Side-chain substitutions in a minibinder against NPr

The target was the bacterial phosphocarrier protein NPr.

Target sequence: MQRRTVQVTNRLGLHARAAAKLVQVANRFQSAITLARSDTGQTADAKSILGVLLLAASAGTHLDVTTSGEDEMEAIEAICRLIESKFGEEEGRPGS

Starting binder sequence: GPKVSRKELEAMTAYEAAKEFMEYLRENDRDLDSPEGKMYQVVMAKQAAKKEAAVRAGKVPLNQ

Structure prediction before any mutation:
């Protein structure tokens, strides 16, 4: 079991595109992957687009990432790297 | 075009729409910027907002 806390820092947070990218990455792993808001304790299955969206994690939110399974080390690295890279997004593009 | 229309997705429950989007992501996980990928993103944002509002009003449970 692997556990790490990461901060959401992209301007729009876990909005629909970011959530979809997170779910796509999570689905590549056999491990169970759980996200929890550090402030409220609300949890979501990282493989559930609806669950991830309902976390409503805005910029500044800390997430506790937990992975458990055969590929748990690879899973936690991939999820945390995605969050730390701001989901590969440009911040706050006007008119887009 | 898309296998499921925007109107069909909007008429689904949030859970059903999420299953359709998950199938799309599994089969077409390359480009979220396609018209179909963008349609799913817009609809899922609306569905999640509706579920959150309904939960807050006490009309549905959070876990359903």
């Amino acid at each position: 079991m692997q556990r790490r806390t990461v901060q959401v820092t992209n301007r729009l947070g876990l909005h629909a595109r970011a959530a979809a990218k997170l779910v796509q990455v999570a689905n590549r792993f056999q491990s169970a992957i759980t996200l929890a808001r550090s402030d409220t304790g609300q949890t979501a299955d990282a493989k559930s687009i609806l669950g991830v969206l309902l976390l409503a994690a805005s910029a500044g939110t800390h997430l506790d990432v937990t992975t458990s399974g055969e590929d748990e080390m690879e899973a936690i690295e991939a999820i945390c790297r995605l969050i730390e890279s701001k989901f590969g997004e440009e911040e706050g593009r006007p008119g887009s | 075009g898309p296998k499921v229309s925007r109107k069909e997705l909007e008429a689904m429950t949030a859970y059903e729409a999420a299953k359709e989007f998950m199938e799309y992501l599994r089969e077409n996980d390359r480009d979220l910027d396609s018209p179909e990928g963008k349609m799913y993103q817009v609809v899922m944002a609306k569905q999640a907002a509706k579920k959150e509002a309904a939960v807050r009003a006490g009309k549905v449970p959070l876990n359903q």

All structures and effects on binding described here are a computational model's predictions, and none was measured.

The first step, M44Y, was predicted to leave the target held far more weakly. In the starting design, M44 on the binder's third helix rested against target L53. The tyrosine variant could not be placed reliably on NPr, so the cause can only be inferred: a rigid aromatic ring may not fit where flexible methionine did. The starting design remained the parent, the best design so far and the basis for the next step.

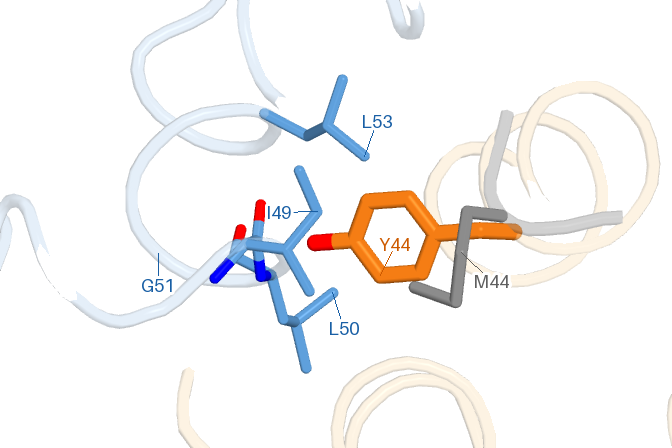
M44Y overlaid on the parent's pose, with the old side chain gray, the new one orange, and target I49, L50, G51 and L53 blue. Only one of the repeated predictions is pictured each time, with dashes for its possible hydrogen bonds; the text follows the consensus of the predictions, so the two can differ.

When F21W was introduced, the computed verdict was severe impairment. Binder F21, on the second helix, lay against target A20 and I49, whereas the variant had no dependable bound arrangement. Tryptophan is also aromatic and largely nonpolar, which suggests that size or shape was the difficulty. F21 was kept.

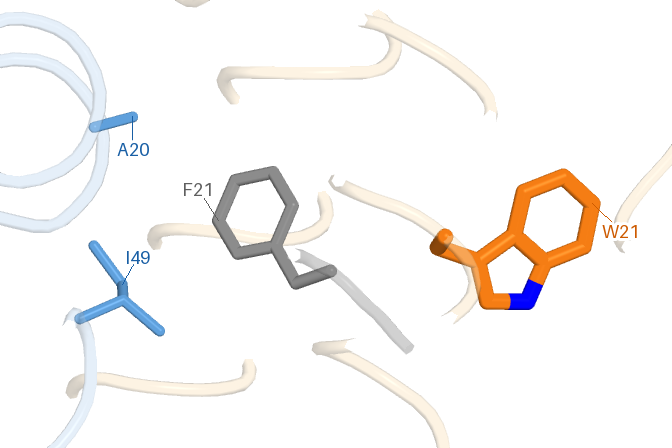
F21W superimposed on the parent's pose, beside target A20 and I49.

Judged against the parent, L32H conferred greatly diminished predicted binding. From a binder loop, L32 touched target R17, A20 and K21. Arginine and lysine have hydrocarbon stems that a leucine can lean on, and the more polar histidine probably suited them less well. The variant's position on NPr was uncertain, and it was dropped.

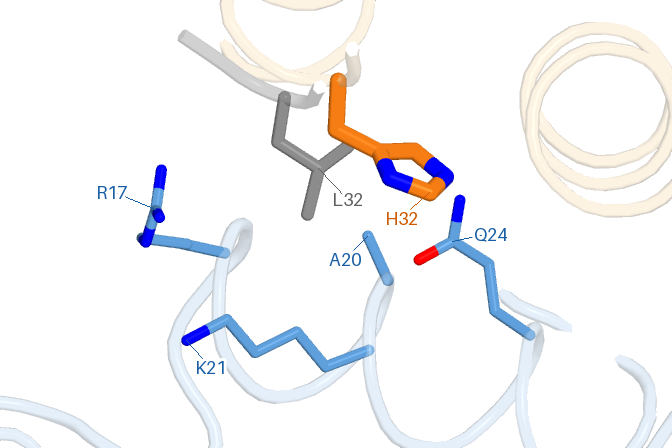
L32H laid onto the parent's pose, with target R17, A20, K21 and Q24.

Consider next A45D, which badly hurt modelled binding. A45, on the binder's third helix, only grazed target A16, and no trustworthy complex emerged with aspartate there. A carboxylate is costly to remove from water, and in this parent it may have gained too little in return. The parent was unchanged.

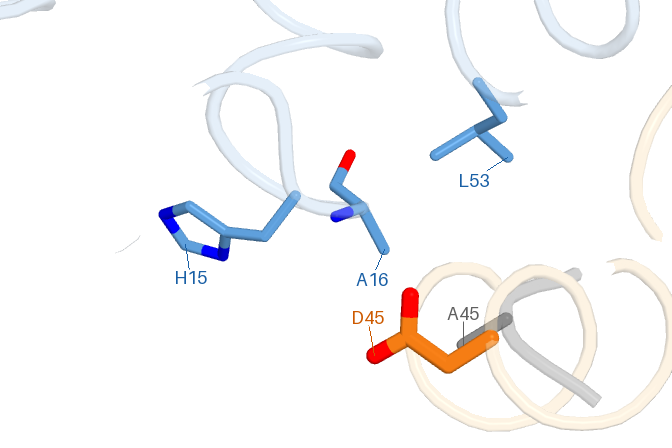
A45D overlaid on the parent's pose, near target H15, A16 and L53.

Upon substitution M22W, the complex was predicted to form far less readily. M22, on the binder's second helix, had covered target V23 and I49. Methionine can bend around such branched side chains, as a broad tryptophan ring presumably could not. The variant lacked a well-defined docking and was set aside.

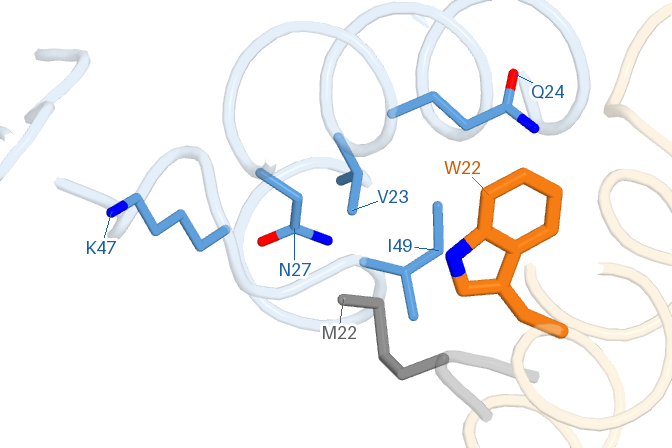
M22W in the parent's pose, with target V23, Q24, N27, K47 and I49.

Had D33S been adopted, the expected hold on the target would have been much weaker. Binder loop residue D33 formed a salt bridge with target R17. Serine is uncharged and shorter, and may have been unable to reach the arginine, although the variant's placement was too doubtful to show this.

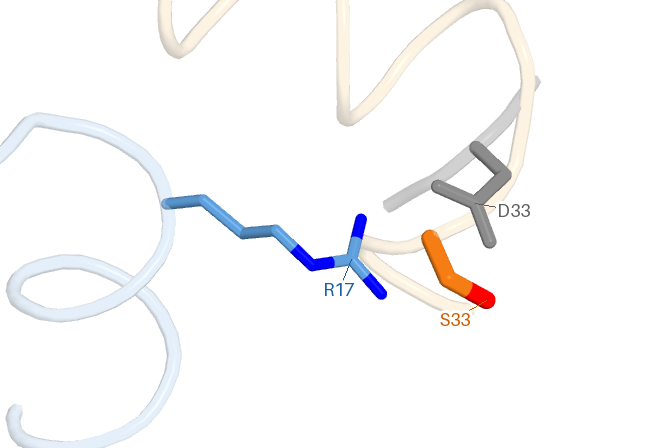
D33S superimposed on the parent's pose, beside target R17.

With L25Q introduced, the predicted verdict was a large impairment. L25, on the binder's second helix, sat against target A20 and Q24. Glutamine gave no reliable binding geometry, perhaps because an amide replaced a compact nonpolar group poorly. Leucine stayed.

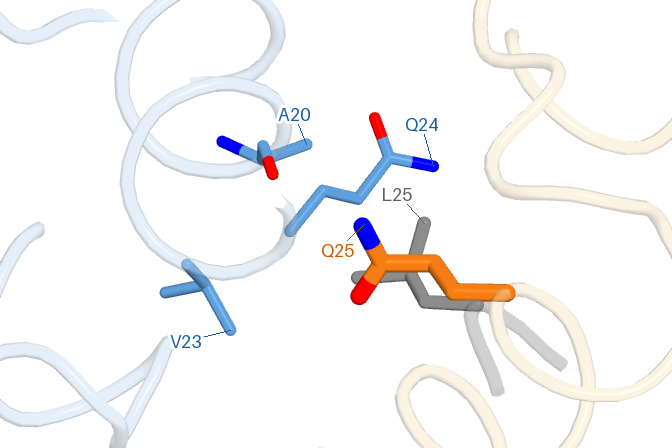
L25Q laid onto the parent's pose, with target A20, V23 and Q24.

Compared with the parent, L25Y conferred diminished computed binding, though the loss was smaller than with glutamine. No clear arrangement replaced the leucine's contacts with target A20 and Q24. Tyrosine may have preserved some of the nonpolar surface while presenting it in a less suitable shape. It was not carried forward.

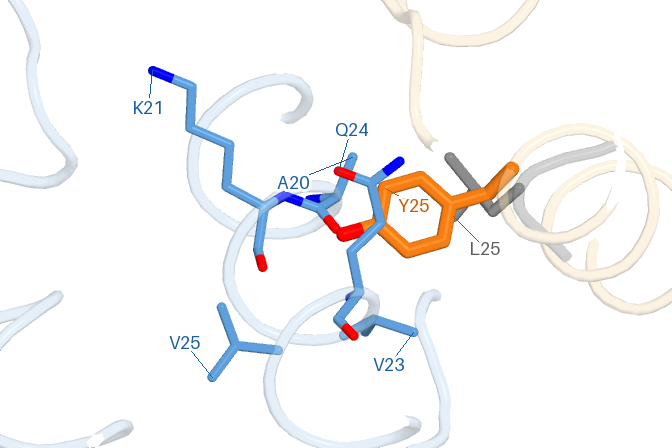
L25Y overlaid on the parent's pose, with target A20, K21, V23, Q24 and V25.

Now take D33H, which sharply hurt predicted binding. The parent's salt bridge from this loop to target R17 had no dependable counterpart in the variant, whose docking was uncertain. Histidine is mostly neutral, and its ring probably met the arginine less easily than aspartate did. D33 was retained.

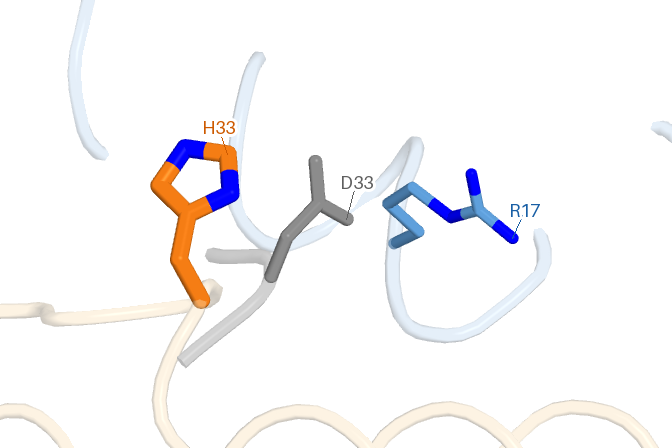
The D33H substitution beside target R17.

Upon substitution E52L, the complex was expected to form far more readily. E52, on the binder's third helix, had only brushed target L54, whereas leucine settled against it. Binder loop residue L62 also gained contacts with target Q42 and L54. Replacing a charge beside an exposed leucine plausibly allowed a small hydrophobic cluster to close around it. This variant became the parent.

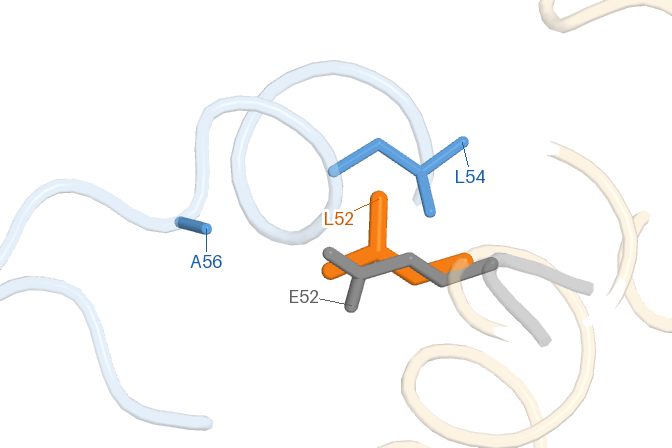
The E52L substitution with target L54 and A56.

Had L32E been adopted, the target would have been held far more weakly, according to the prediction. In the new parent, binder L32 lay against target R17, A20 and Q24, while the glutamate variant could not be positioned with any certainty. An acid near an arginine might look attractive, but this result and that for histidine suggest that the site called for nonpolar packing. L32 stayed.

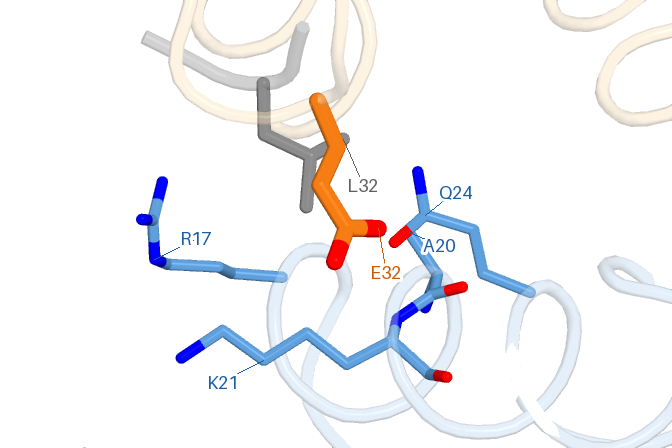
L32E in the parent's pose, with target R17, A20, K21 and Q24.

When R30G was introduced, the modelled verdict was improvement. Binder loop residue R30 had made a backbone hydrogen bond to target Q24, but had also brought its positive charge close to target R28. Glycine scarcely met Q24. Relief of the repulsion probably outweighed the lost bond, and glycine's freer backbone may also have eased the loop. R30G joined E52L in the parent.

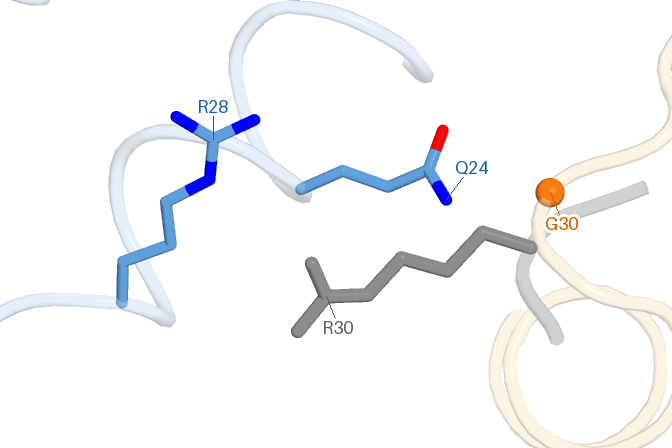
The R30G substitution with target Q24 and R28.

Judged against this parent, L25N conferred greatly diminished predicted binding. Binder L25 had rested on target Q24, whereas asparagine only skimmed target A20 and Q24. Elsewhere, binder F21 gained a contact with target A16, while binder L32 lost its contact with target A20. As with glutamine, an amide seemed a poor replacement for leucine, here apparently disturbing the neighboring packing as well. The variant was discarded.

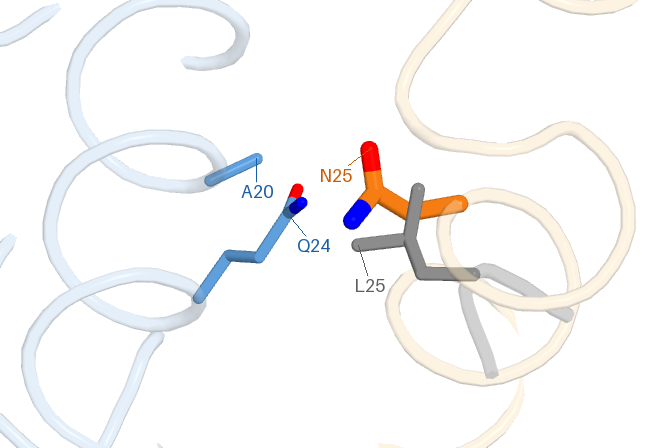
The L25N substitution with target A20 and Q24.

Consider A45D again, now in the E52L+R30G parent: it helped predicted binding. Binder A45 had no consistent contact with NPr, but aspartate lay against target A16 and hydrogen-bonded to its backbone, while binder L25 lost its contact with target Q24. A backbone NH is a good partner for a carboxylate, and the bond probably explained the gain. The same substitution had been strongly unfavorable in the starting design. Perhaps a better-anchored binder could hold the aspartate where the bond repaid the loss of water, though neither E52L nor R30G could be singled out for the reversal. A45D was carried forward.

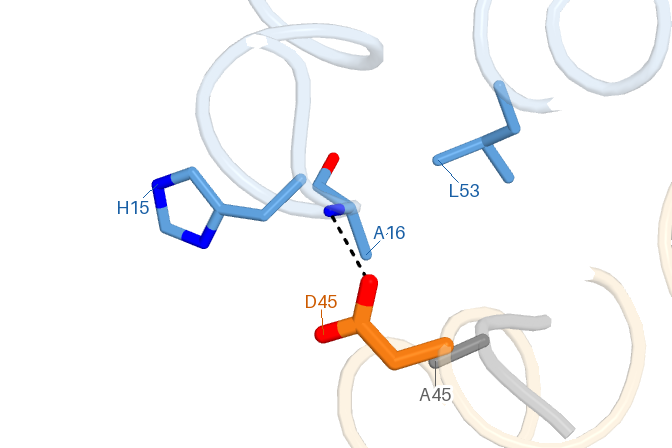
The A45D substitution with target H15, A16 and L53.

Upon substitution D33N, the complex was computed to form about as readily as before. The salt bridge from the binder loop to target R17 became a hydrogen bond. Asparagine, unlike serine or histidine, closely matches aspartate in shape, so a well-placed oxygen may have mattered more than the charge. However, those other residues were tried in a parent with weaker predicted binding, which may have been less forgiving. The parent kept D33.

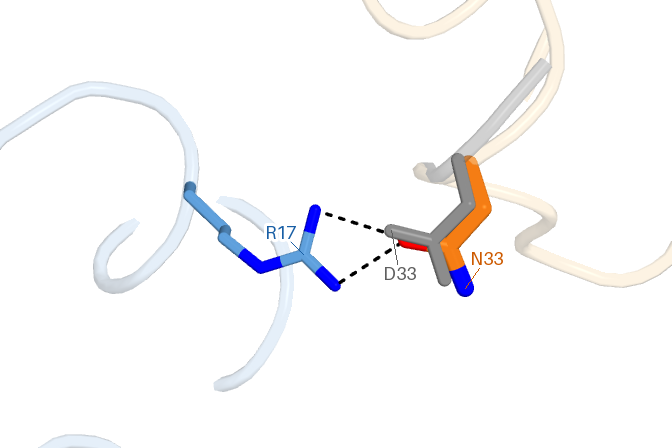
The D33N substitution beside target R17.

Had L62M been adopted, the predicted hold on the target would have been about equally tight. Binder loop residue L62 touched target Q42 and L54, and methionine kept only the L54 contact. This suggests that covering L54 was the more useful role, and that either nonpolar side chain could fill it. L62 remained.

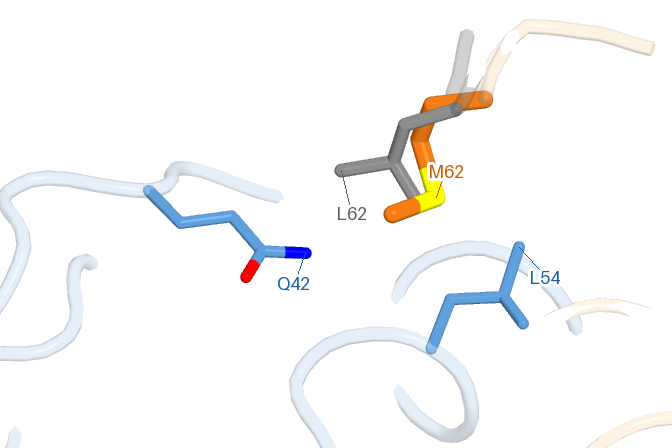
The L62M substitution with target Q42 and L54.

The best design overall was E52L+R30G+A45D, which had a confidently modelled interface and was predicted to bind far better than the starting design.

Final binder sequence: GPKVSRKELEAMTAYEAAKEFMEYLRENDGDLDSPEGKMYQVVMDKQAAKKLAAVRAGKVPLNQ

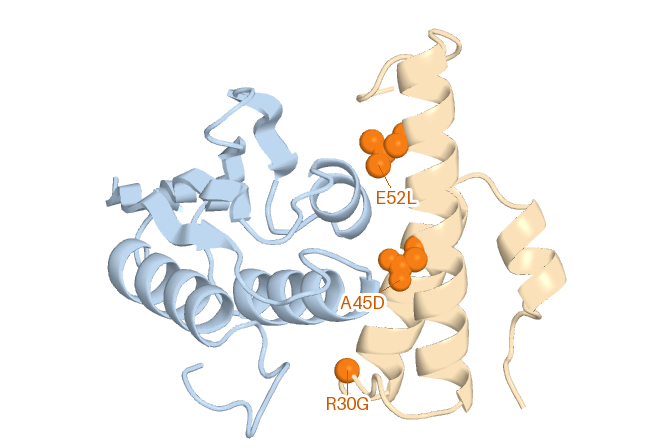
The whole final complex, with the target pale blue, the binder pale orange, and the substitutions E52L+R30G+A45D as orange spheres.

Against NPr, the predictions favor closely fitted nonpolar side chains along the target's helices. On the binder's second helix, A14 and Y15 covered target L50, while F21 and M22 covered target A20, V23 and I49 between them. On the third helix, M44 and A48 met target L53, and Q41 lay against target A16 and R17. Target L54 was surrounded by binder K51, L52 and L62, with leucine much preferred to glutamate at position 52 and either leucine or methionine serving at 62. Leucine was also favored at binder positions 32 and 25, although L25 had no steady target contact in the final model.

Among polar features, the predictions favor aspartate or asparagine at binder position 33 to meet target R17, glycine over arginine at position 30 near target R28, and aspartate at position 45 for the backbone of target A16, a benefit seen only with E52L+R30G in place. They argue against larger aromatic residues at binder positions 21, 22, 25 and 44, polar replacements for the leucines at 25 and 32, and serine or histidine at 33.